Side-chain changes in a minibinder against a Vibrio YhcH/YjgK/YiaL family protein

The target, a YhcH/YjgK/YiaL family protein from Vibrio or possibly one domain of it, has the sequence: MLSGNINHLDRLSYVDNRIHDYVLKSVALAKENQEDGKFEINGDDVFLILVTAMTEPAVHRKSEIHYNYIDIQLLLKGDEVFGISGYTEAEYLDKEFENDVCFLPEIENEDFVTLHEGDFVIFYPGEAHRPLCSAGDSPQQIRKAIIKIHTRIFR

The starting design is an 83-residue minibinder with the sequence: RFEFEFDGDYELLYSISLSNQGVAAFLFRIEDDDGDYYVVVYVARDDDDPDDLDVYEYEFDDEDDAYELYSDFRDEIYIEYFR

Here is the predicted structure of the unmutated complex.
Amino acid sequence: MLSGNINHLDRLSYVDNRIHDYVLKSVALAKENQEDGKFEINGDDVFLILVTAMTEPAVHRKSEIHYNYIDIQLLLKGDEVFGISGYTEAEYLDKEFENDVCFLPEIENEDFVTLHEGDFVIFYPGEAHRPLCSAGDSPQQIRKAIIKIHTRIFR
Amino acid sequence: RFEFEFDGDYELLYSISLSNQGVAAFLFRIEDDDGDYYVVVYVARDDDDPDDLDVYEYEFDDEDDAYELYSDFRDEIYIEYFR
């Protein structure tokens, strides 16, 4: 898991130049488009989702993992709380993923992080996260960019 | 963008939408002279005409029953589009 802010995207070059370039392109697309939806950046290997949703109390949300895609969550408007946990046990790798999503019924040692407008977080495959949690008890409408990068581009 | 009309006052409790994909789910509380009731709205593209949107509405007396249906639609949209 790695976090940062839209005002310092150049720091992603210390991580990987391709991740940096795809995030830059995704941010540019997000600024140009008022409508939500899916945008291809590099076929099925890299894509952007612009979404508007209401946050919910954490007890209403499910924790999830991905297998094939790096998951980058970038707040465009509003605040989002994520439940976070370490690497998921190998037994979850035997489960079928539906469109690269596996929901986790129980999470041990869950921490919570708040993303404000312009903040982003990168979740690697197997890192459990609970998105769309509200700060406190007040649901909030947010807009975010979700950037998916398939791990095969690094082979 | 999705716009809805209800008789009486209403409040949006929860939503998820991707307007360019023609998909959304909403949970509304409707204030009526007879008390509050709840409406779940599901929007999807028509199977036979992709330029057309189908809108499904489901009414409930109980918020928890409405939320259960809303959450099923939300999770379906999440899996299909948010991977």
């Amino acid at each position: 898991m790695l976090s940062g802010n839209i005002n310092h995207l150049d720091r992603l070059s210390y991580v990987d130049n391709r991740i940096h370039d795809y995030v830059l392109k995704s941010v540019a697309l997000a600024k140009e488009n008022q409508e939500d939806g899916k945008f291809e950046i590099n076929g099925d290997d890299v894509f952007l989702i612009l979404v508007t949703a209401m946050t919910e109390p954490a007890v209403h949300r499910k924790s999830e993992i991905h297998y094939n895609y790096i998951d980058i969550q970038l707040l465009l408007k509003g605040d989002e709380v994520f439940g976070i946990s370490g690497y998921t046990e190998a037994e979850y790798l035997d489960k079928e993923f539906e469109n690269d999503v596996c929901f986790l019924p129980e999470i041990e040692n869950e921490d919570f992080v708040t993303l404000h407008e312009g903040d982003f977080v990168i979740f690697y495959p197997g890192e459990a996260h609970r998105p769309l949690c509200s700060a406190g008890d007040s649901p909030q409408q947010i807009r975010k960019a979700i950037i998916k990068i398939h791990t095969r581009i690094f082979r | 963008r999705f716009e809805f009309e209800f008789d009486g006052d209403y409040e949006l409790l929860y939503s998820i939408s991707l307007s360019n994909q023609g998909v959304a789910a909403f949970l509304f509380r409707i204030e009526d002279d007879d008390g509050d009731y709840y409406v779940v709205v599901y929007v999807a593209r028509d199977d036979d005409d992709p330029d057309d949107l189908d809108v499904y509405e489901y009414e409930f007396d109980d918020e928890d029953d409405a939320y259960e249906l809303y959450s099923d639609f939300r999770d379906e949209i999440y899996i299909e589009y948010f991977r």

The site spans several target strands and their neighbouring loops. The binder's first strand forms backbone hydrogen bonds from S15 and S17 to the target's M54 and T52, and the following loop adds one from N20 to target D36. The binder's helix, from Y67 to I79, runs past a largely polar stretch of the target that includes E56, H60, K62, E64 and E98. Its last two residues, F82 and R83, reach the target's V51, I146, N99 and K148.

Every structure and effect on binding described here is a computed estimate, and none has been measured. Each variant is compared with the baseline, the best design up to that point.

The F82→K change is predicted to leave binding about unchanged. In the binder's terminal loop, phenylalanine rests against the target's V51 and I146, whereas lysine lies against I49. The lysine's methylene groups may supply enough nonpolar contact to compensate. The baseline keeps F82.

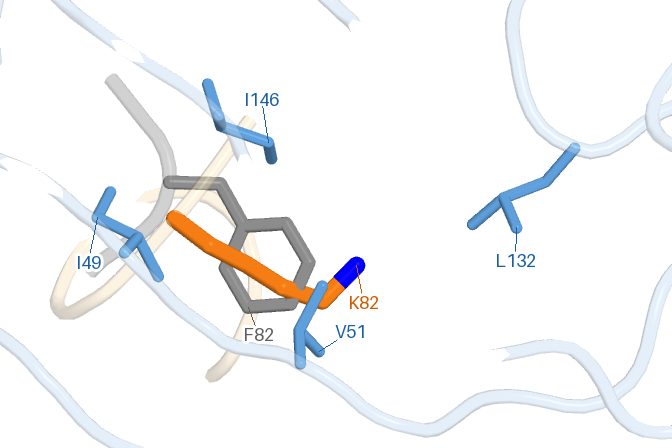
F82→K beside target I49, V51 and I146, with the old side chain in gray, the new one in orange and target residues in blue. Here and below, any dashes link polar atoms that lie close in one sampled model; the text counts only contacts that most of the models share.

When Y67→W, D75→E and F82→R are introduced together, predicted binding declines. In the baseline, Y67 hydrogen-bonds to target E56, D75 forms a salt bridge with target K62, and F82 covers nonpolar surface. The variant cannot be placed reliably on the target, so its contacts are unknown and the loss cannot be assigned to one change. It is set aside.

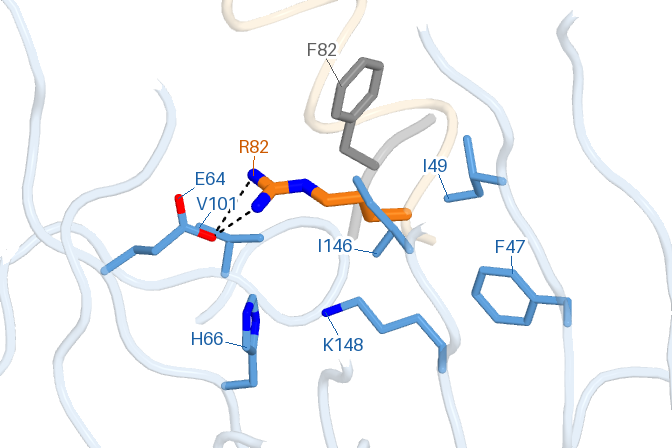
F82→R with target I49, V101, I146 and K148.

The I79→H change, late in the binder's helix, is neutral for modelled binding. Isoleucine touches the target's E98 and F103. Histidine gives up F103 but hydrogen-bonds to both the side chain and backbone of E98, and the backbone bond to target N99 survives. The polar gain seems to offset the nonpolar loss, and I79 stays.

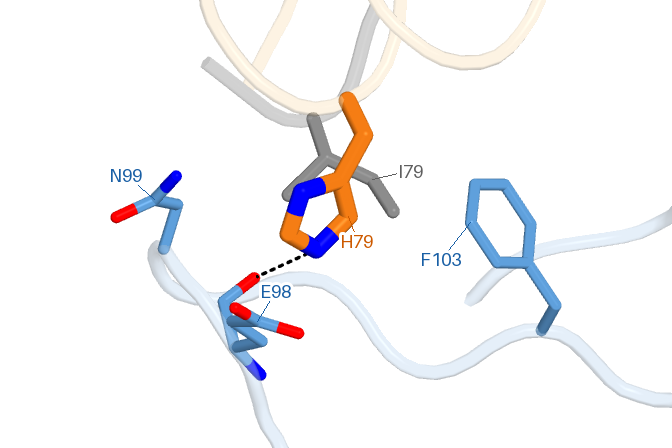
I79→H with target E98, N99 and F103.

For the I79→K variant, expected affinity stays level. Lysine forms a salt bridge with target E98 while preserving the contact with F103 and the backbone bond to N99. An exposed ion pair often yields little, because both charges already interact well with water, and that may apply here. The baseline is unchanged.

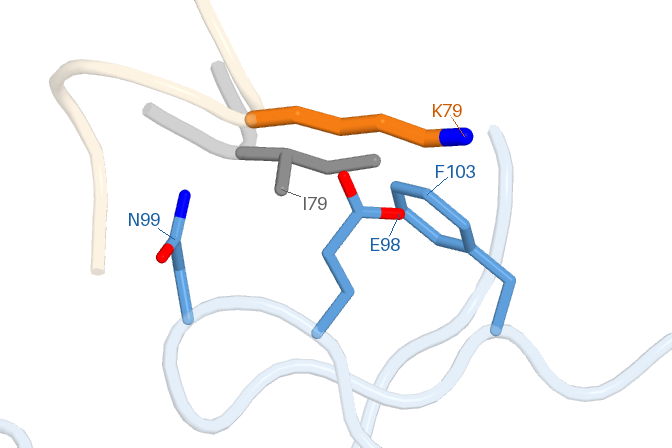
I79→K with target E98, N99 and F103.

The F82→L change is predicted to strengthen binding greatly. Leucine meets the same target residues as phenylalanine, V51 and I146, so the identity of its partners does not explain the gain. Elsewhere, binder Y67 acquires a hydrogen bond to target H60, while binder Q21 and I79 reach target G37 and V101. A compact aliphatic group may seat the binder better than either a rigid ring or a long, charged lysine. This variant becomes the baseline.

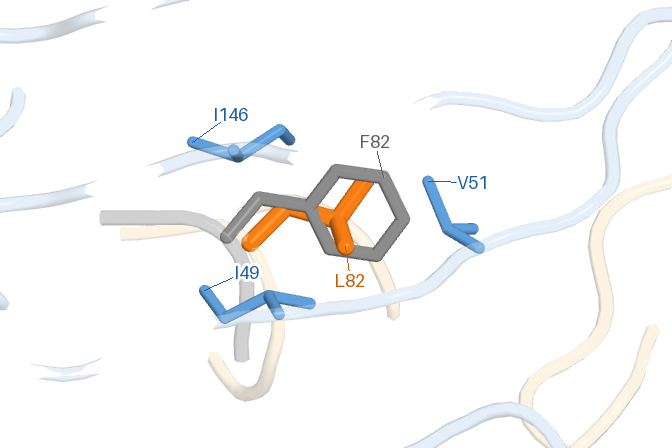
F82→L with target I49, V51 and I146.

With L18→P, N20→H and Y81→N introduced together, computed binding declines steeply. Beforehand, L18 lies against target G37 and V51, N20 bonds through its backbone to target D36, and Y81 only grazes target I49. No dependable bound arrangement emerges afterwards. Proline lacks an amide hydrogen and could distort the pairing strand, although its effect is not isolated. None of these changes is kept.

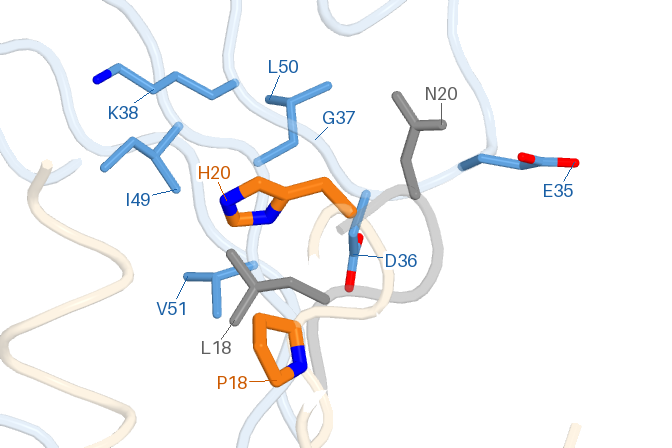
L18→P and N20→H with target D36, G37, I49 and V51.

The R83→N change, at the binder's C-terminus, helps predicted binding by a large margin. Arginine touches target N99 but places its positive charge near target K38. Asparagine retains N99, adds contact with target V101 and makes a backbone hydrogen bond to K38, while binder I79 loses its own contact with V101. Relief of charge repulsion is a plausible cause, perhaps aided by the shorter side chain. N83 joins the baseline.

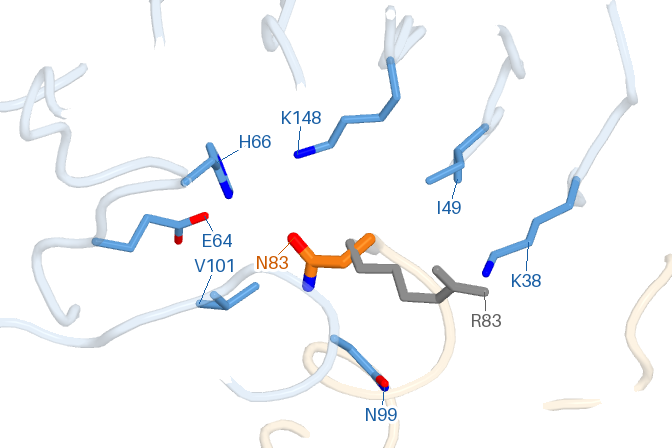
R83→N with target K38, N99, V101 and K148.

For the variant combining R1→S, L18→I and Y78→E, predicted affinity rises. Position 1 remains marginal to target E35, and I18 keeps the leucine's contacts with target D36, G37 and V51. In the helix, E78 gives up the tyrosine's hydrogen bond to target E64 and its contacts with F103 and L132. It forms a salt bridge with target R61 instead, despite lying near the similarly charged E64.

Along the binder's strand, S15 and I16 gain contact with target M54 and V51, while Q21 in the next loop eases away from G37. The new ion pair could contribute, as could isoleucine's preference for strands, but their effects cannot be separated. All three changes are carried forward.

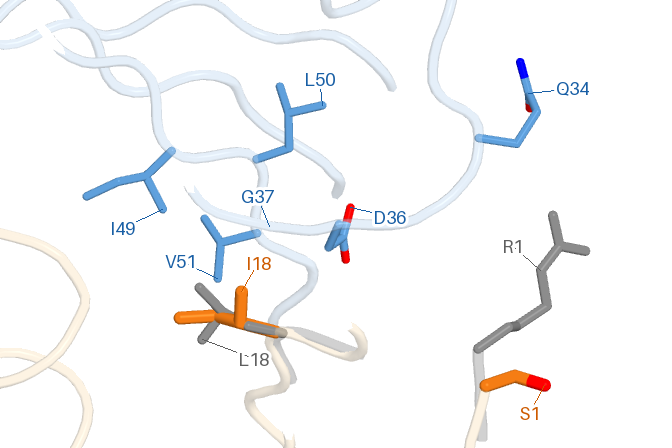
L18→I and R1→S with target Q34, D36, G37 and V51.

The I18→F change is predicted to weaken binding severely. Phenylalanine keeps target V51 and reaches I49, but abandons the target loop at D36 and G37. Binder I16 also loses contact with V51. The ring is probably too bulky for the space that leucine and isoleucine occupy, and may disturb the strand around it. I18 is retained.

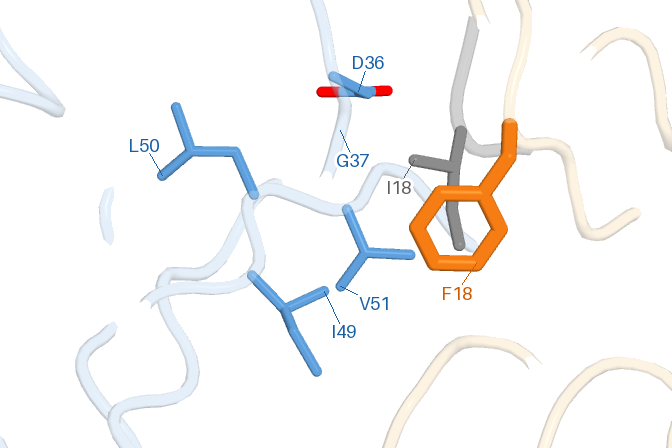
I18→F with target D36, G37, I49 and V51.

When E78→I, E80→D and Y81→F enter the baseline, modelled binding holds steady. I78 exchanges the salt bridge with target R61 for contact with F103. Position 80, previously just brushing target N99, now puts a negative charge near target E98, and position 81 remains at the fringe of I49. Small gains along the binder's helix accompany the loss of S15's side contact with target M54. The R61 bridge therefore appears replaceable in this combination, which is not adopted.

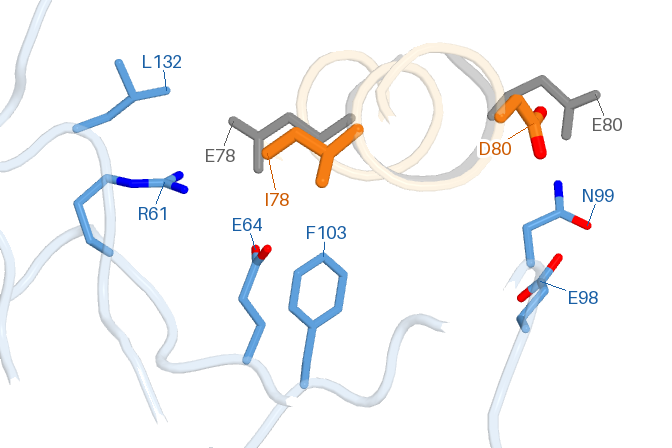
E78→I and E80→D with target R61, E64, E98 and F103.

Together, R74→H, D75→V and Y81→H are neutral for computed binding. The salt bridges from binder R74 and D75 to target E56 and K62 both disappear, but so does the repulsion between R74 and target R61. H74 hydrogen-bonds to R61, V75 touches target F103, and H81 stays peripheral. Binder S15 and N83 also shed contacts with target M54 and N99. Gains and losses may cancel, and the baseline stands.

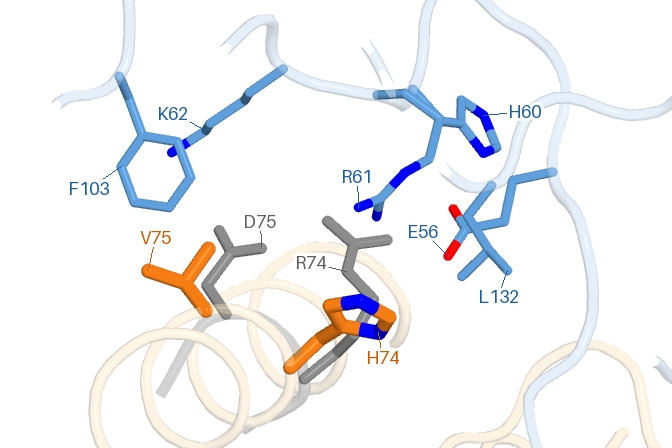
R74→H and D75→V with target E56, R61, K62 and F103.

For the E3→H variant, expected affinity is essentially level. Neither side chain makes a persistent target contact from this N-terminal loop, and the loss of binder N83's contact with target N99 has no evident cost. E3 remains.

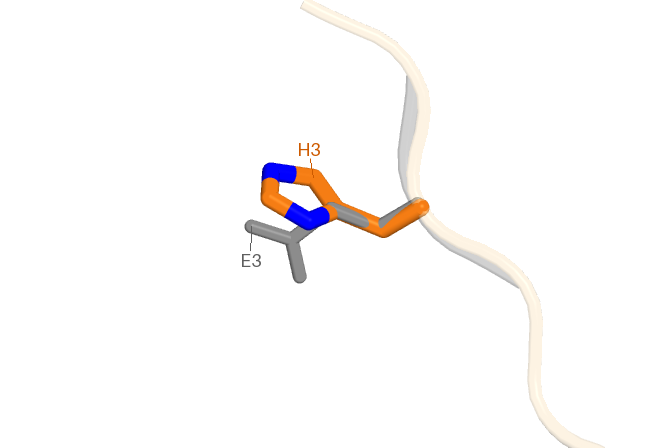
E3→H, with no target residue near enough to be drawn.

The E80→N change is predicted to make little difference to binding. Glutamate only skims target N99, while asparagine hydrogen-bonds to it. At the edge of the interface, this bond may simply replace one to water. The change is not taken up.

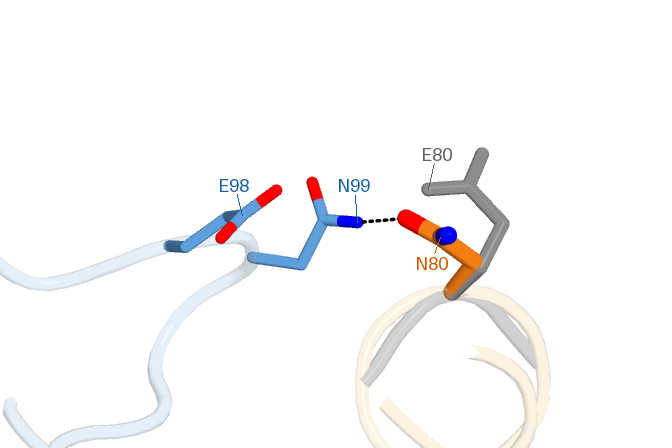
E80→N with target E98 and N99.

On introducing I18→K, E78→R and N83→Q, predicted binding declines sharply. In the baseline, I18 fits against target D36, G37 and V51, E78 pairs with target R61, and N83 touches target N99 and V101 and hydrogen-bonds to K148. The variant's placement is too uncertain to yield contacts. Lysine could bring charge into a confined space, and arginine could repel R61, but neither explanation is tested alone. The baseline is retained.

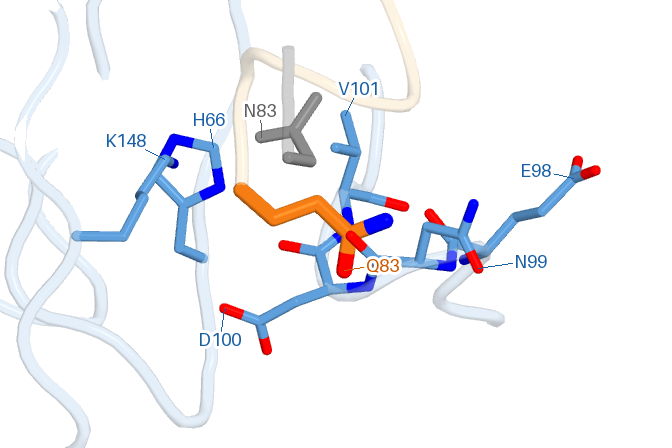
N83→Q overlaid on the baseline's pose, with target N99, V101 and K148.

The Q21→M change is neutral for modelled binding. From the loop after the binder's strand, glutamine makes only glancing contact with target G37 and K38, whereas methionine settles against both. This added contact is perhaps too exposed to matter, and Q21 stays.

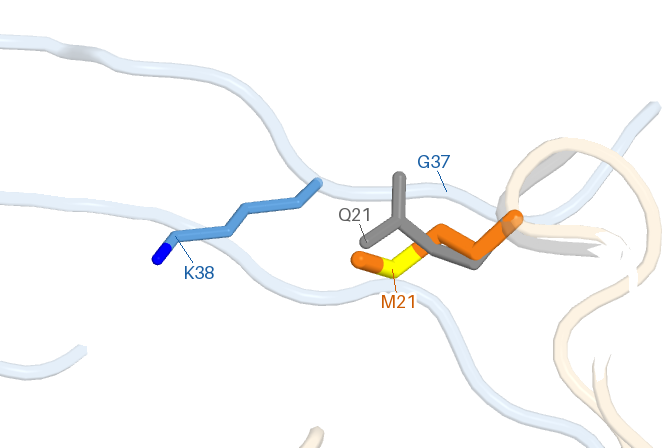
Q21→M with target G37 and K38.

For the L13→M variant, computed affinity stays level. Both side chains sit in the binder's strand at the margin of target M54 and P139, so exchanging one nonpolar group for another alters little. L13 is kept.

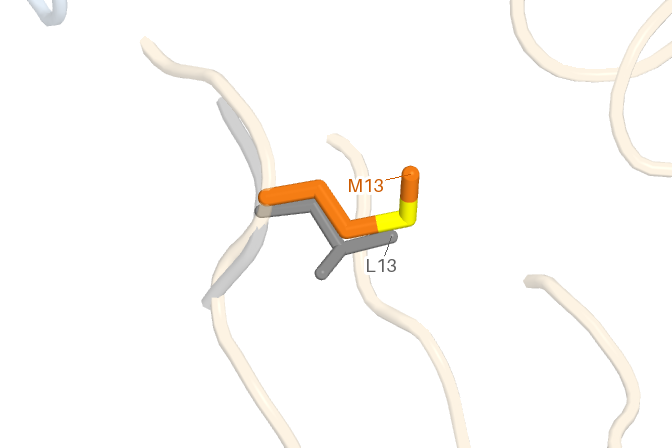
L13→M, with no target residue close enough to be shown.

The best design overall carries R1→S, L18→I, Y78→E, F82→L and R83→N. It is predicted to bind far better than the starting design, and its interface is modelled with confidence.

Its sequence is: SFEFEFDGDYELLYSISISNQGVAAFLFRIEDDDGDYYVVVYVARDDDDPDDLDVYEYEFDDEDDAYELYSDFRDEIEIEYLN

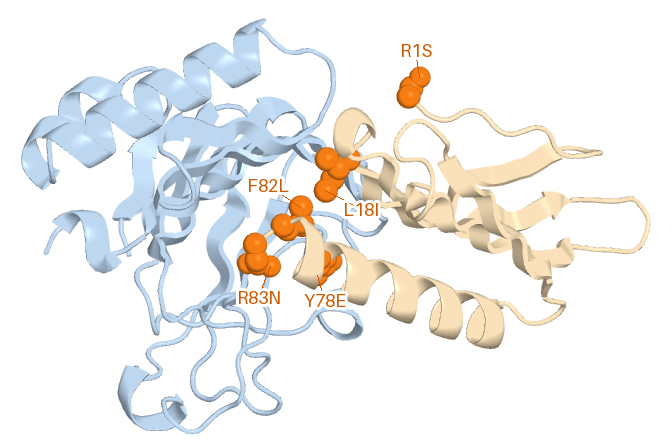
The final complex, with the target in pale blue, the binder in pale orange and the side chains that differ from the start as orange spheres.

Against this target, the predictions favor a binder strand paired through its backbone with target T52 and M54, followed by a loop bonded to D36. Binder position 18 suits a medium-sized aliphatic residue, leucine or isoleucine, against target G37 and V51. The clearest gains come at the C-terminus, from leucine at 82 against target V51 and I146, and from a short, neutral, polar asparagine at 83 near target N99, V101 and K148.

The helix appears more accommodating. Binder Y67 hydrogen-bonds to target E56 and H60 in the final model, although its contribution is not isolated. Position 79 accepts isoleucine, histidine or lysine, and the salt bridges at 74, 75 and 78 can be traded for other contacts in the combinations examined. The changes at 3, 13, 21 and 80 bring no predicted benefit, even where they add a contact. The predictions argue against phenylalanine at 18 or 82 and arginine at 83. Proline or lysine at 18 and arginine at 78 also merit caution, though that evidence comes only from combined changes.